# Editing a nanobody against a DUF1566 protein from Celeribacter baekdonensis

Target, the DUF1566 domain-containing protein (possibly a single domain of it): MTDQTSGLVWQRCAVGMEWAANESRCIGEPEGLDLNAAHDAAANAAGGWRVPTGAELETLLFDTCEGPKIDSTAFPNISSSDFGDGANFWTSTEAMPGMFYYFEFMHGYVDMHSPGFTLSALLVRDQ

Starting nanobody: EVQLQESGGGLVQAGGSLRLSCAASGRTSGIYEMGWFRQAPGKEREFVAEIDLDDGRTYYADSVKGRFTISRDNAKNTVYLQMNSLKPEDTAVYYCAAADRYGHRFGYWGQGTQVTVSS

Predicted starting complex, target first:
Amino acid sequence: MTDQTSGLVWQRCAVGMEWAANESRCIGEPEGLDLNAAHDAAANAAGGWRVPTGAELETLLFDTCEGPKIDSTAFPNISSSDFGDGANFWTSTEAMPGMFYYFEFMHGYVDMHSPGFTLSALLVRDQ
Amino acid sequence: EVQLQESGGGLVQAGGSLRLSCAASGRTSGIYEMGWFRQAPGKEREFVAEIDLDDGRTYYADSVKGRFTISRDNAKNTVYLQMNSLKPEDTAVYYCAAADRYGHRFGYWGQGTQVTVSS
Repeated sequence: MTDQTSGLVWQRCAVGMEWAANESRCIGEPEGLDLNAAHDAAANAAGGWRVPTGAELETLLFDTCEGPKIDSTAFPNISSSDFGDGANFWTSTEAMPGMFYYFEFMHGYVDMHSPGFTLSALLVRDQ
Repeated sequence: EVQLQESGGGLVQAGGSLRLSCAASGRTSGIYEMGWFRQAPGKEREFVAEIDLDDGRTYYADSVKGRFTISRDNAKNTVYLQMNSLKPEDTAVYYCAAADRYGHRFGYWGQGTQVTVSS
């Protein structure tokens, strides 16, 4: 999925899910990944995929009145279909040594965690 | 509204051990995670270890894995950092921090306790 404004290419589904073209949505469940596993998943997904920086992931924020703060047309179910607590996605941006930023899309804010914690990952690449 | 008090710091020879304690007081009902960070002179504060107070899961910086152990005593609202096989590079002020469910992560910090490891 290409964002023409940024020139970045995004996977439409969190790691662990697959795009189902006949349903126009992601199927399966997001894989819980620590940050190293998220980087490994990107490396194993041929095509130059990587964990996004915080600045890159921030470009996906979408001010909605209800539901997750992400464009649901482009990302119809970026995480589990419930979008309950914990729509949390790693970035590669270090907040301090040993702590990395992650985005919480349910409320549209950023926080930080140690890289051994398990979160979801959405992969990005350059065009 | 949450106070954190560290104790147990001191001077120790390389290869030695210390145990740090952090007692939480005040409005602790929202605290779900506690952790240890450290700051050596001239360096940024860095993550050391953290523990989830609900399920007990622990996480460690690579530099301390296998040497440091974080643990908890929920009845005392206290977490501990057992530091074994200490090295001179472990010398730092060690800070306890707590995460609140209703605020930003690690919004509460203690005053710090000095750990000095001599060669």

The site comprises a target strand, Tyr109 to His113, and two loop segments, Met96 to Met99 and Ser114 to Phe117. At the start, the nanobody's framework covers the first loop through Phe37, Glu44, Glu46 and Phe47, with a backbone hydrogen bond between Phe47 and target Pro97. CDR2 reaches the end of the strand and the second loop, while CDR3 meets the strand and target Met99.

All structures and binding outcomes here come from computation, not measurement. Numbering runs sequentially along each chain and follows no antibody scheme. Each design is made from, and compared with, the incumbent, the best design so far.

## 1. Tyr59 to Ala

Binder Tyr59, in CDR2, rests against target Gly116 and Phe117. Trimming it to Ala is predicted to destabilize the complex. No reliable pose emerges, so new contacts cannot be read. A methyl group probably reaches too little of the loop and offers no polar interaction in exchange. The starting design remains the incumbent.

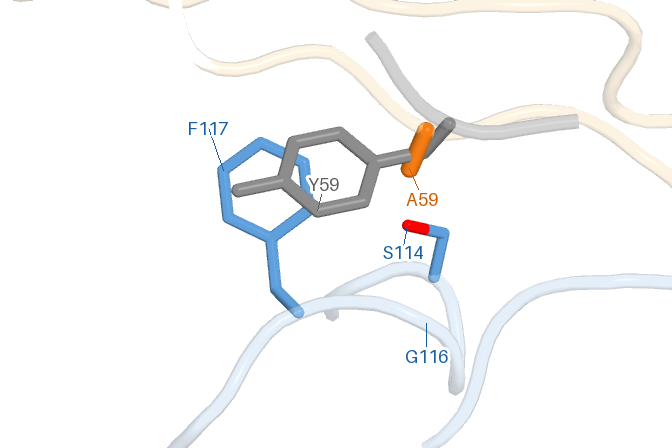
Tyr59 to Ala beside target Ser114, Gly116 and Phe117, with the old side chain in gray, the new one in orange and target residues in blue. Here and below, any dashes link polar atoms that lie close in one sampled model; the description keeps to bonds found in a majority of the models.

## 2. Tyr59 to Asn, Arg105 to Lys

The edit at Tyr59 is paired with one in CDR3. There, binder Arg105 lies against target Asp111 and His113, hydrogen bonding to His113, to the Met112 backbone and, through its own backbone, to Asp111.

This design is predicted to bind worse and is dropped. Its placement is uncertain. Lys keeps the charge but lacks Arg's flat, branched array of hydrogen bond donors, while Asn covers less surface than Tyr. Either edit could be responsible.

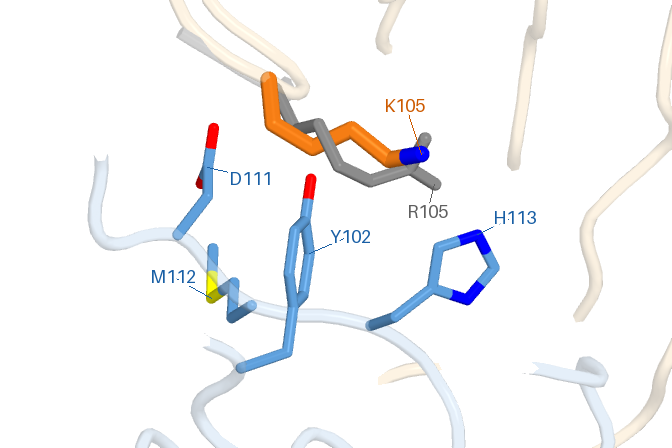
Arg105 to Lys, shown with target Asp111, Met112 and His113.

## 3. Phe106 to Tyr

Binder Phe106, in CDR3, contacts target Met99. Adding a hydroxyl is predicted to leave binding about the same. Tyr still meets Met99, although binder Arg105 stops packing against target Asp111. The shared ring likely does the same job in both residues. The incumbent is unchanged.

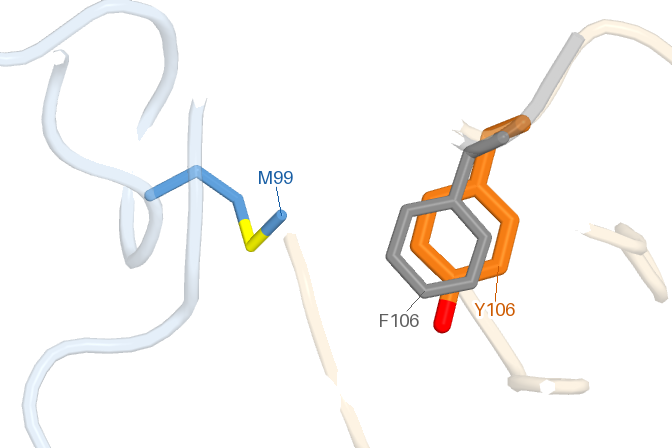
Phe106 to Tyr next to target Met99.

## 4. Glu50 to Arg, Tyr59 to Ala, Arg105 to His

Binder Glu50, in CDR2, hydrogen bonds to target His113 and Ser114. It changes along with Tyr59 on the neighboring loop and Arg105 on the strand.

Together the edits are predicted to diminish binding, and they are not kept. The modelled pose is unreliable. Arg reverses the charge at position 50 and His shortens the reach at 105, but Ala59 was already unfavorable alone, so neither can be singled out.

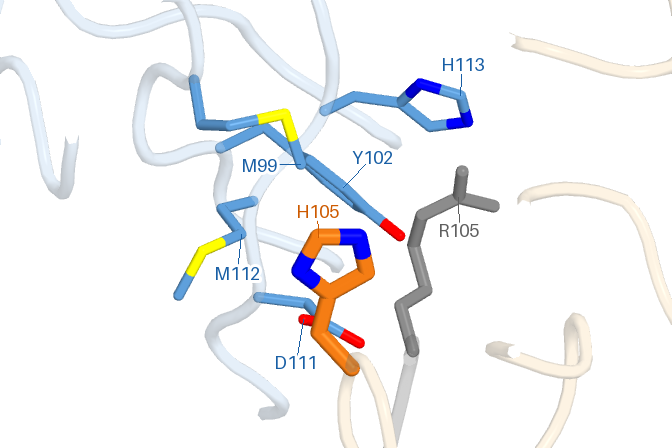
Arg105 to His among target Met99, Asp111, Met112 and His113.

## 5. Arg57 to Trp, Phe106 to Tyr

Binder Arg57, in CDR2, has no consistent contact with the target, while Phe106 sits against target Met99. The pair of edits is predicted to stabilize the complex, and this design becomes the incumbent.

Trp57 lies against target His113, Gly116 and Phe117, and Tyr106 stays on Met99. Binder Tyr59 gives up Phe117 and gains Ser114 and Pro115. Binder His104 picks up a hydrogen bond to target Asp111, while Glu50 loses its bond to His113.

Since Tyr106 alone made little difference, Trp57 is the likely source of the gain. Its broad indole suits a patch formed by two rings and a glycine, whose lack of a side chain allows a close approach.

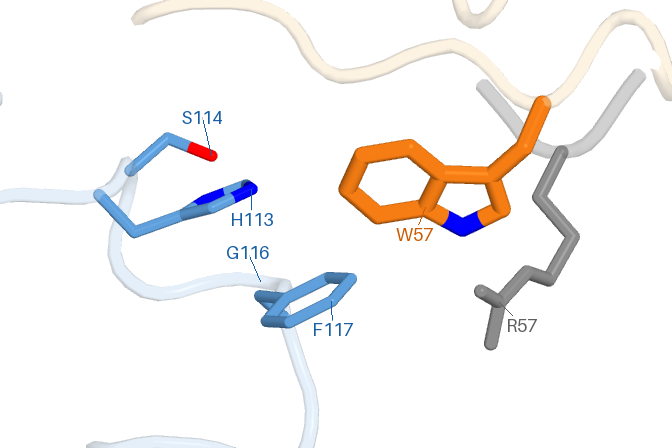
Arg57 to Trp beside target His113, Ser114, Gly116 and Phe117.

## 6. Glu50 to Tyr, Tyr59 to Ala

In the new incumbent, binder Glu50 hydrogen bonds to target Ser114, and Tyr59 covers Ser114, Pro115 and Gly116. With both replaced, the design is predicted to bind far worse and is discarded. It has no dependable pose. The edits remove two partners of Ser114 at once, and a bulky phenol may fit poorly where the carboxylate sat.

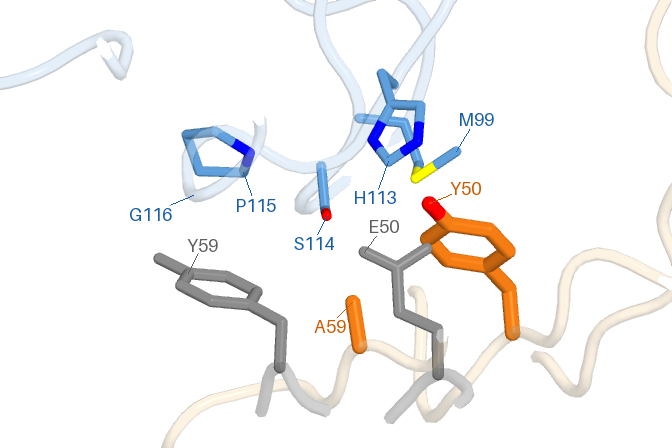
Glu50 to Tyr and Tyr59 to Ala, with target Met99 and His113 through Gly116.

## 7. Tyr59 to Asn

Here Asn is the only edit, replacing the binder ring that lies along target Ser114 to Gly116. It is predicted to destabilize the complex severely, and the incumbent stands. No pose is trustworthy, but the short, neutral amide presumably cannot repay the lost packing. This edit could also account for the result of design 2.

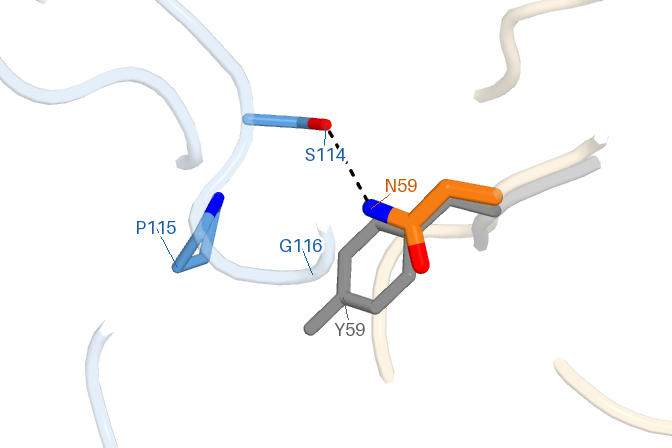
Tyr59 to Asn near target Ser114, Pro115 and Gly116.

## 8. Glu50 to Tyr, Tyr59 to Thr, Arg105 to Leu

Binder Glu50 and Tyr59 both touch target Ser114, and Arg105 bonds along target Asp111 to His113. Changing all three is predicted to diminish binding sharply, so none carries forward. The binder's position is unresolved. Leu cannot form side-chain hydrogen bonds to the strand, but the two CDR2 edits may be just as costly.

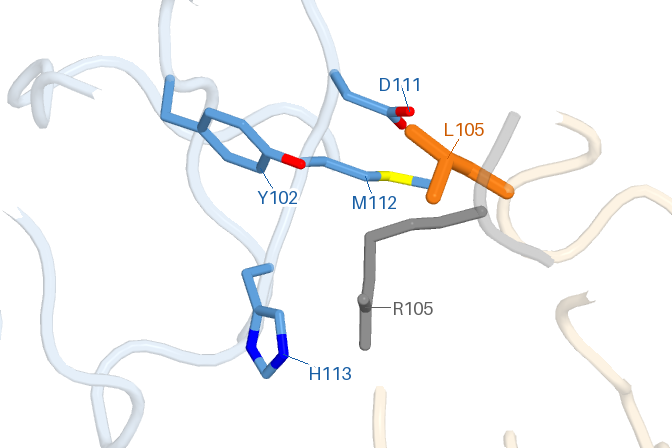
Arg105 to Leu, overlaid on the incumbent's pose, with target Asp111, Met112 and His113.

## 9. Glu50 to Leu

This edit isolates binder Glu50 and its hydrogen bond to target Ser114. The Leu design is predicted to bind much worse and is set aside. There is no credible pose to inspect. Leu is broadly similar in size but nonpolar, which suggests that this spot needs the carboxylate's chemistry and that filling the space is not enough.

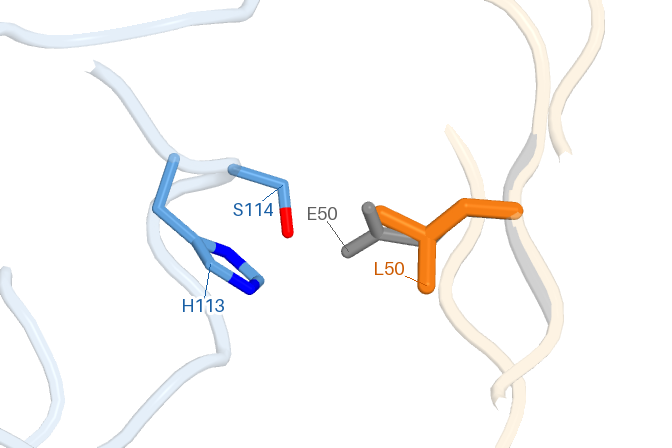
Glu50 to Leu, overlaid on the incumbent's pose, beside target His113 and Ser114.

## 10. Tyr59 to Gln, Arg105 to Pro, Tyr106 to His

These binder residues contact, respectively, the target's Ser114 to Gly116 loop, its strand and Met99. The combination is predicted to destabilize the complex greatly, leaving the incumbent in place. No pose can be assigned with confidence. Pro removes Arg's donors and restricts a backbone that bonded to target Asp111, a plausible cost that cannot be separated from the other edits.

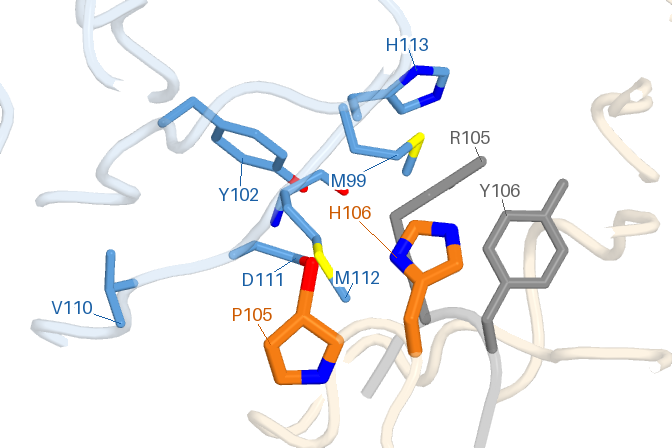
Arg105 to Pro and Tyr106 to His, with target Met99 and Val110 through His113.

## 11. Tyr59 to Met

A flexible, nonpolar chain replaces binder Tyr59 against target Ser114, Pro115 and Gly116. Met is predicted to diminish binding, though less than Asn did, and is not adopted. Its contacts are uncertain. It may recover some of the ring's packing while offering little to the loop's polar groups.

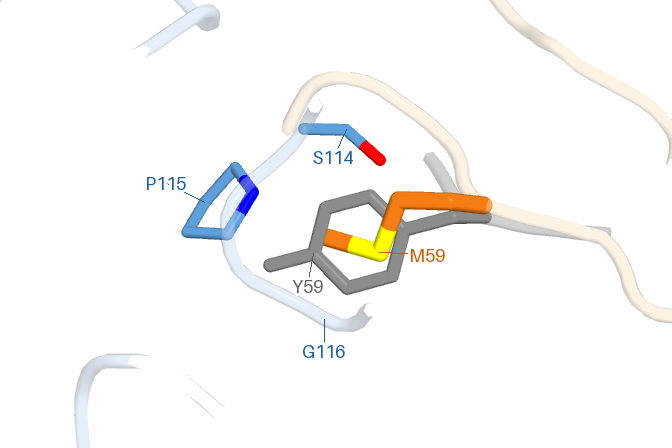
Tyr59 to Met alongside target Ser114, Pro115 and Gly116.

## 12. Glu50 to Pro

Binder Glu50, the hydrogen bond partner of target Ser114, now becomes Pro. The design is predicted to bind far worse, and Glu stays. Again the pose is indeterminate. Like Leu, Pro cannot make the side-chain bond, and it may also distort the nanobody strand leading into CDR2.

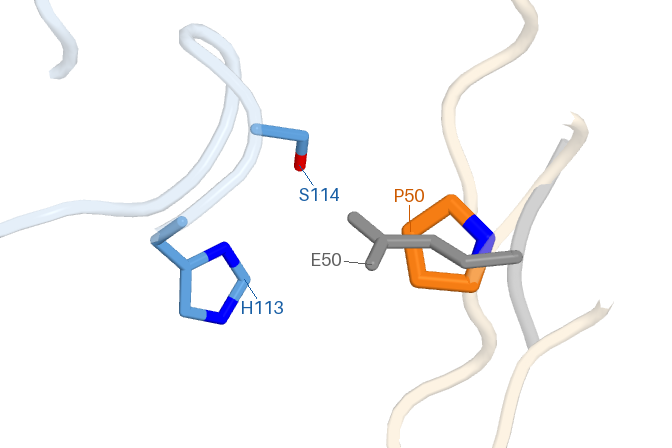
Glu50 to Pro near target His113 and Ser114.

## 13. Tyr59 to Ser, Arg105 to Ile, Tyr106 to Leu

The edits replace the binder ring on target Ser114 to Gly116, the Arg on the strand and the ring on Met99. They are predicted to diminish binding heavily and are rejected. No convincing pose results. Lost packing and lost hydrogen bonds probably both contribute, in unknown shares.

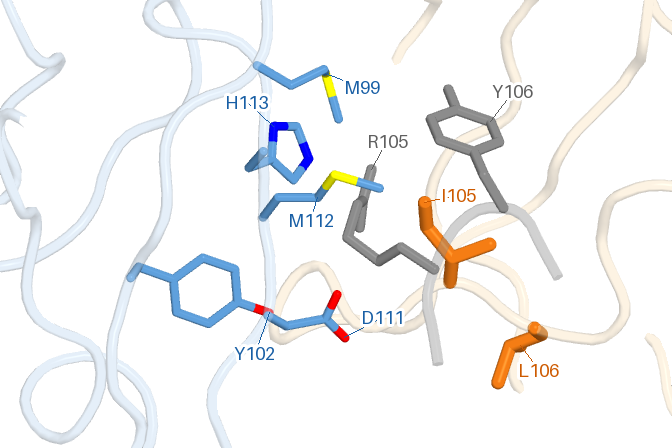
Arg105 to Ile and Tyr106 to Leu, with target Met99, Asp111, Met112 and His113.

## 14. Tyr59 to Asp, Tyr102 to Gly, Gly103 to Arg

Binder Tyr59 lies along target Ser114 to Gly116, whereas binder Tyr102 and Gly103, in CDR3, make no lasting target contact. This set is predicted to boost binding and gives a new incumbent.

Asp59 sits against target Ser114 and Gly116, hydrogen bonding to Ser114 and the Gly116 backbone. Gly102 and Arg103 still have no regular contact. Elsewhere, binder Arg45 reaches target Met96, His104 packs against Asp111, and Glu50 regains its bond to His113.

A carboxylate is a strong acceptor for hydroxyl and backbone NH groups, which could explain why Asp fares differently from the similarly shaped Asn. However, the CDR3 edits may reshape their loop or alter its electrostatics, so the gain belongs to the three together.

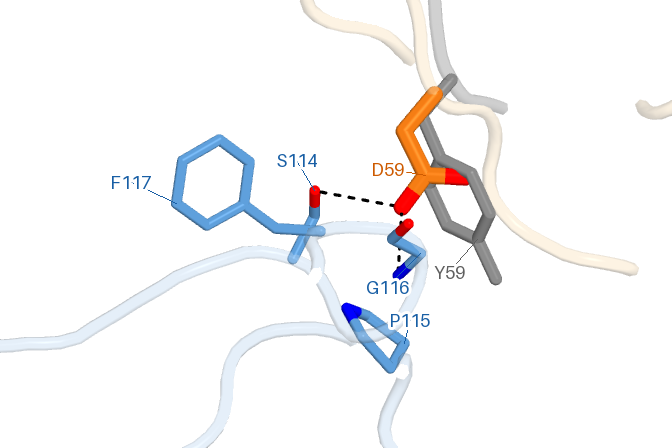
Tyr59 to Asp beside target Ser114, Pro115, Gly116 and Phe117.

## 15. Glu33 to Asp

Binder Glu33, in CDR1, only grazes target His113. Shortening it to Asp is predicted to stabilize the complex, and the edit is kept. Asp33 has no persistent target contact. Binder Glu50 loses its bond to target His113, and Arg105 loses its bond to the Met112 backbone. The contacts do not explain this gain.

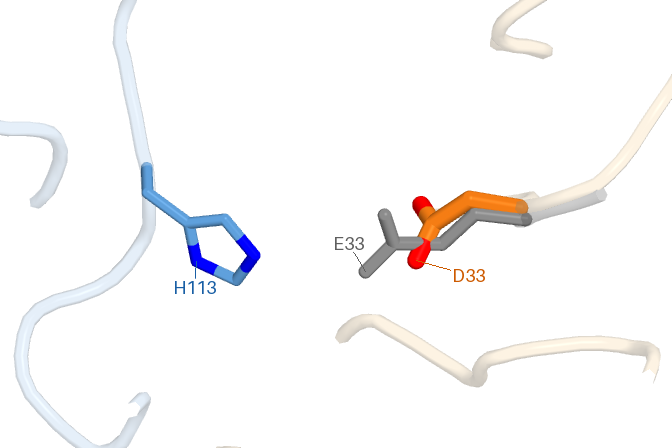
Glu33 to Asp near target His113.

## The resulting nanobody

Design 15 is the best overall: EVQLQESGGGLVQAGGSLRLSCAASGRTSGIYDMGWFRQAPGKEREFVAEIDLDDGWTDYADSVKGRFTISRDNAKNTVYLQMNSLKPEDTAVYYCAAADRGRHRYGYWGQGTQVTVSS

It carries Asp33, Trp57, Asp59, Gly102, Arg103 and Tyr106. It is predicted to bind far better than the start, with moderate confidence in the modelled interface.

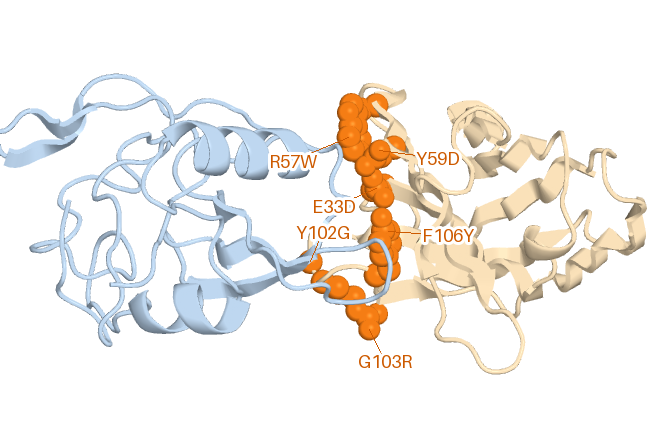
The final complex, with the target in pale blue, the binder in pale orange and side chains that differ from the start as orange spheres.

## What this target wants

The predictions favor acidic and aromatic side chains in CDR2, around target His113 to Phe117. Binder Glu50 supplies an acceptor for Ser114, and Trp57 spreads a large ring over His113, Gly116 and Phe117. Position 59 works with Tyr for packing or, alongside Gly102 and Arg103, with Asp for hydrogen bonds. Asp is preferred to Glu at 33 for unclear reasons.

On the target strand, the models favor binder His104 against Tyr109 and Asp111, and Arg105 along Asp111 to His113. Every Arg105 replacement fared poorly, though none was tried alone. Phe and Tyr score alike at 106. Framework positions 37 and 44 to 47 cover target Met96 to Met99, but were never varied.

The predictions argue against Leu or Pro at 50 and Ala, Asn or Met at 59. Arg or Tyr at 50, and Ser, Thr or Gln at 59, are also suspect, but appeared only with other edits.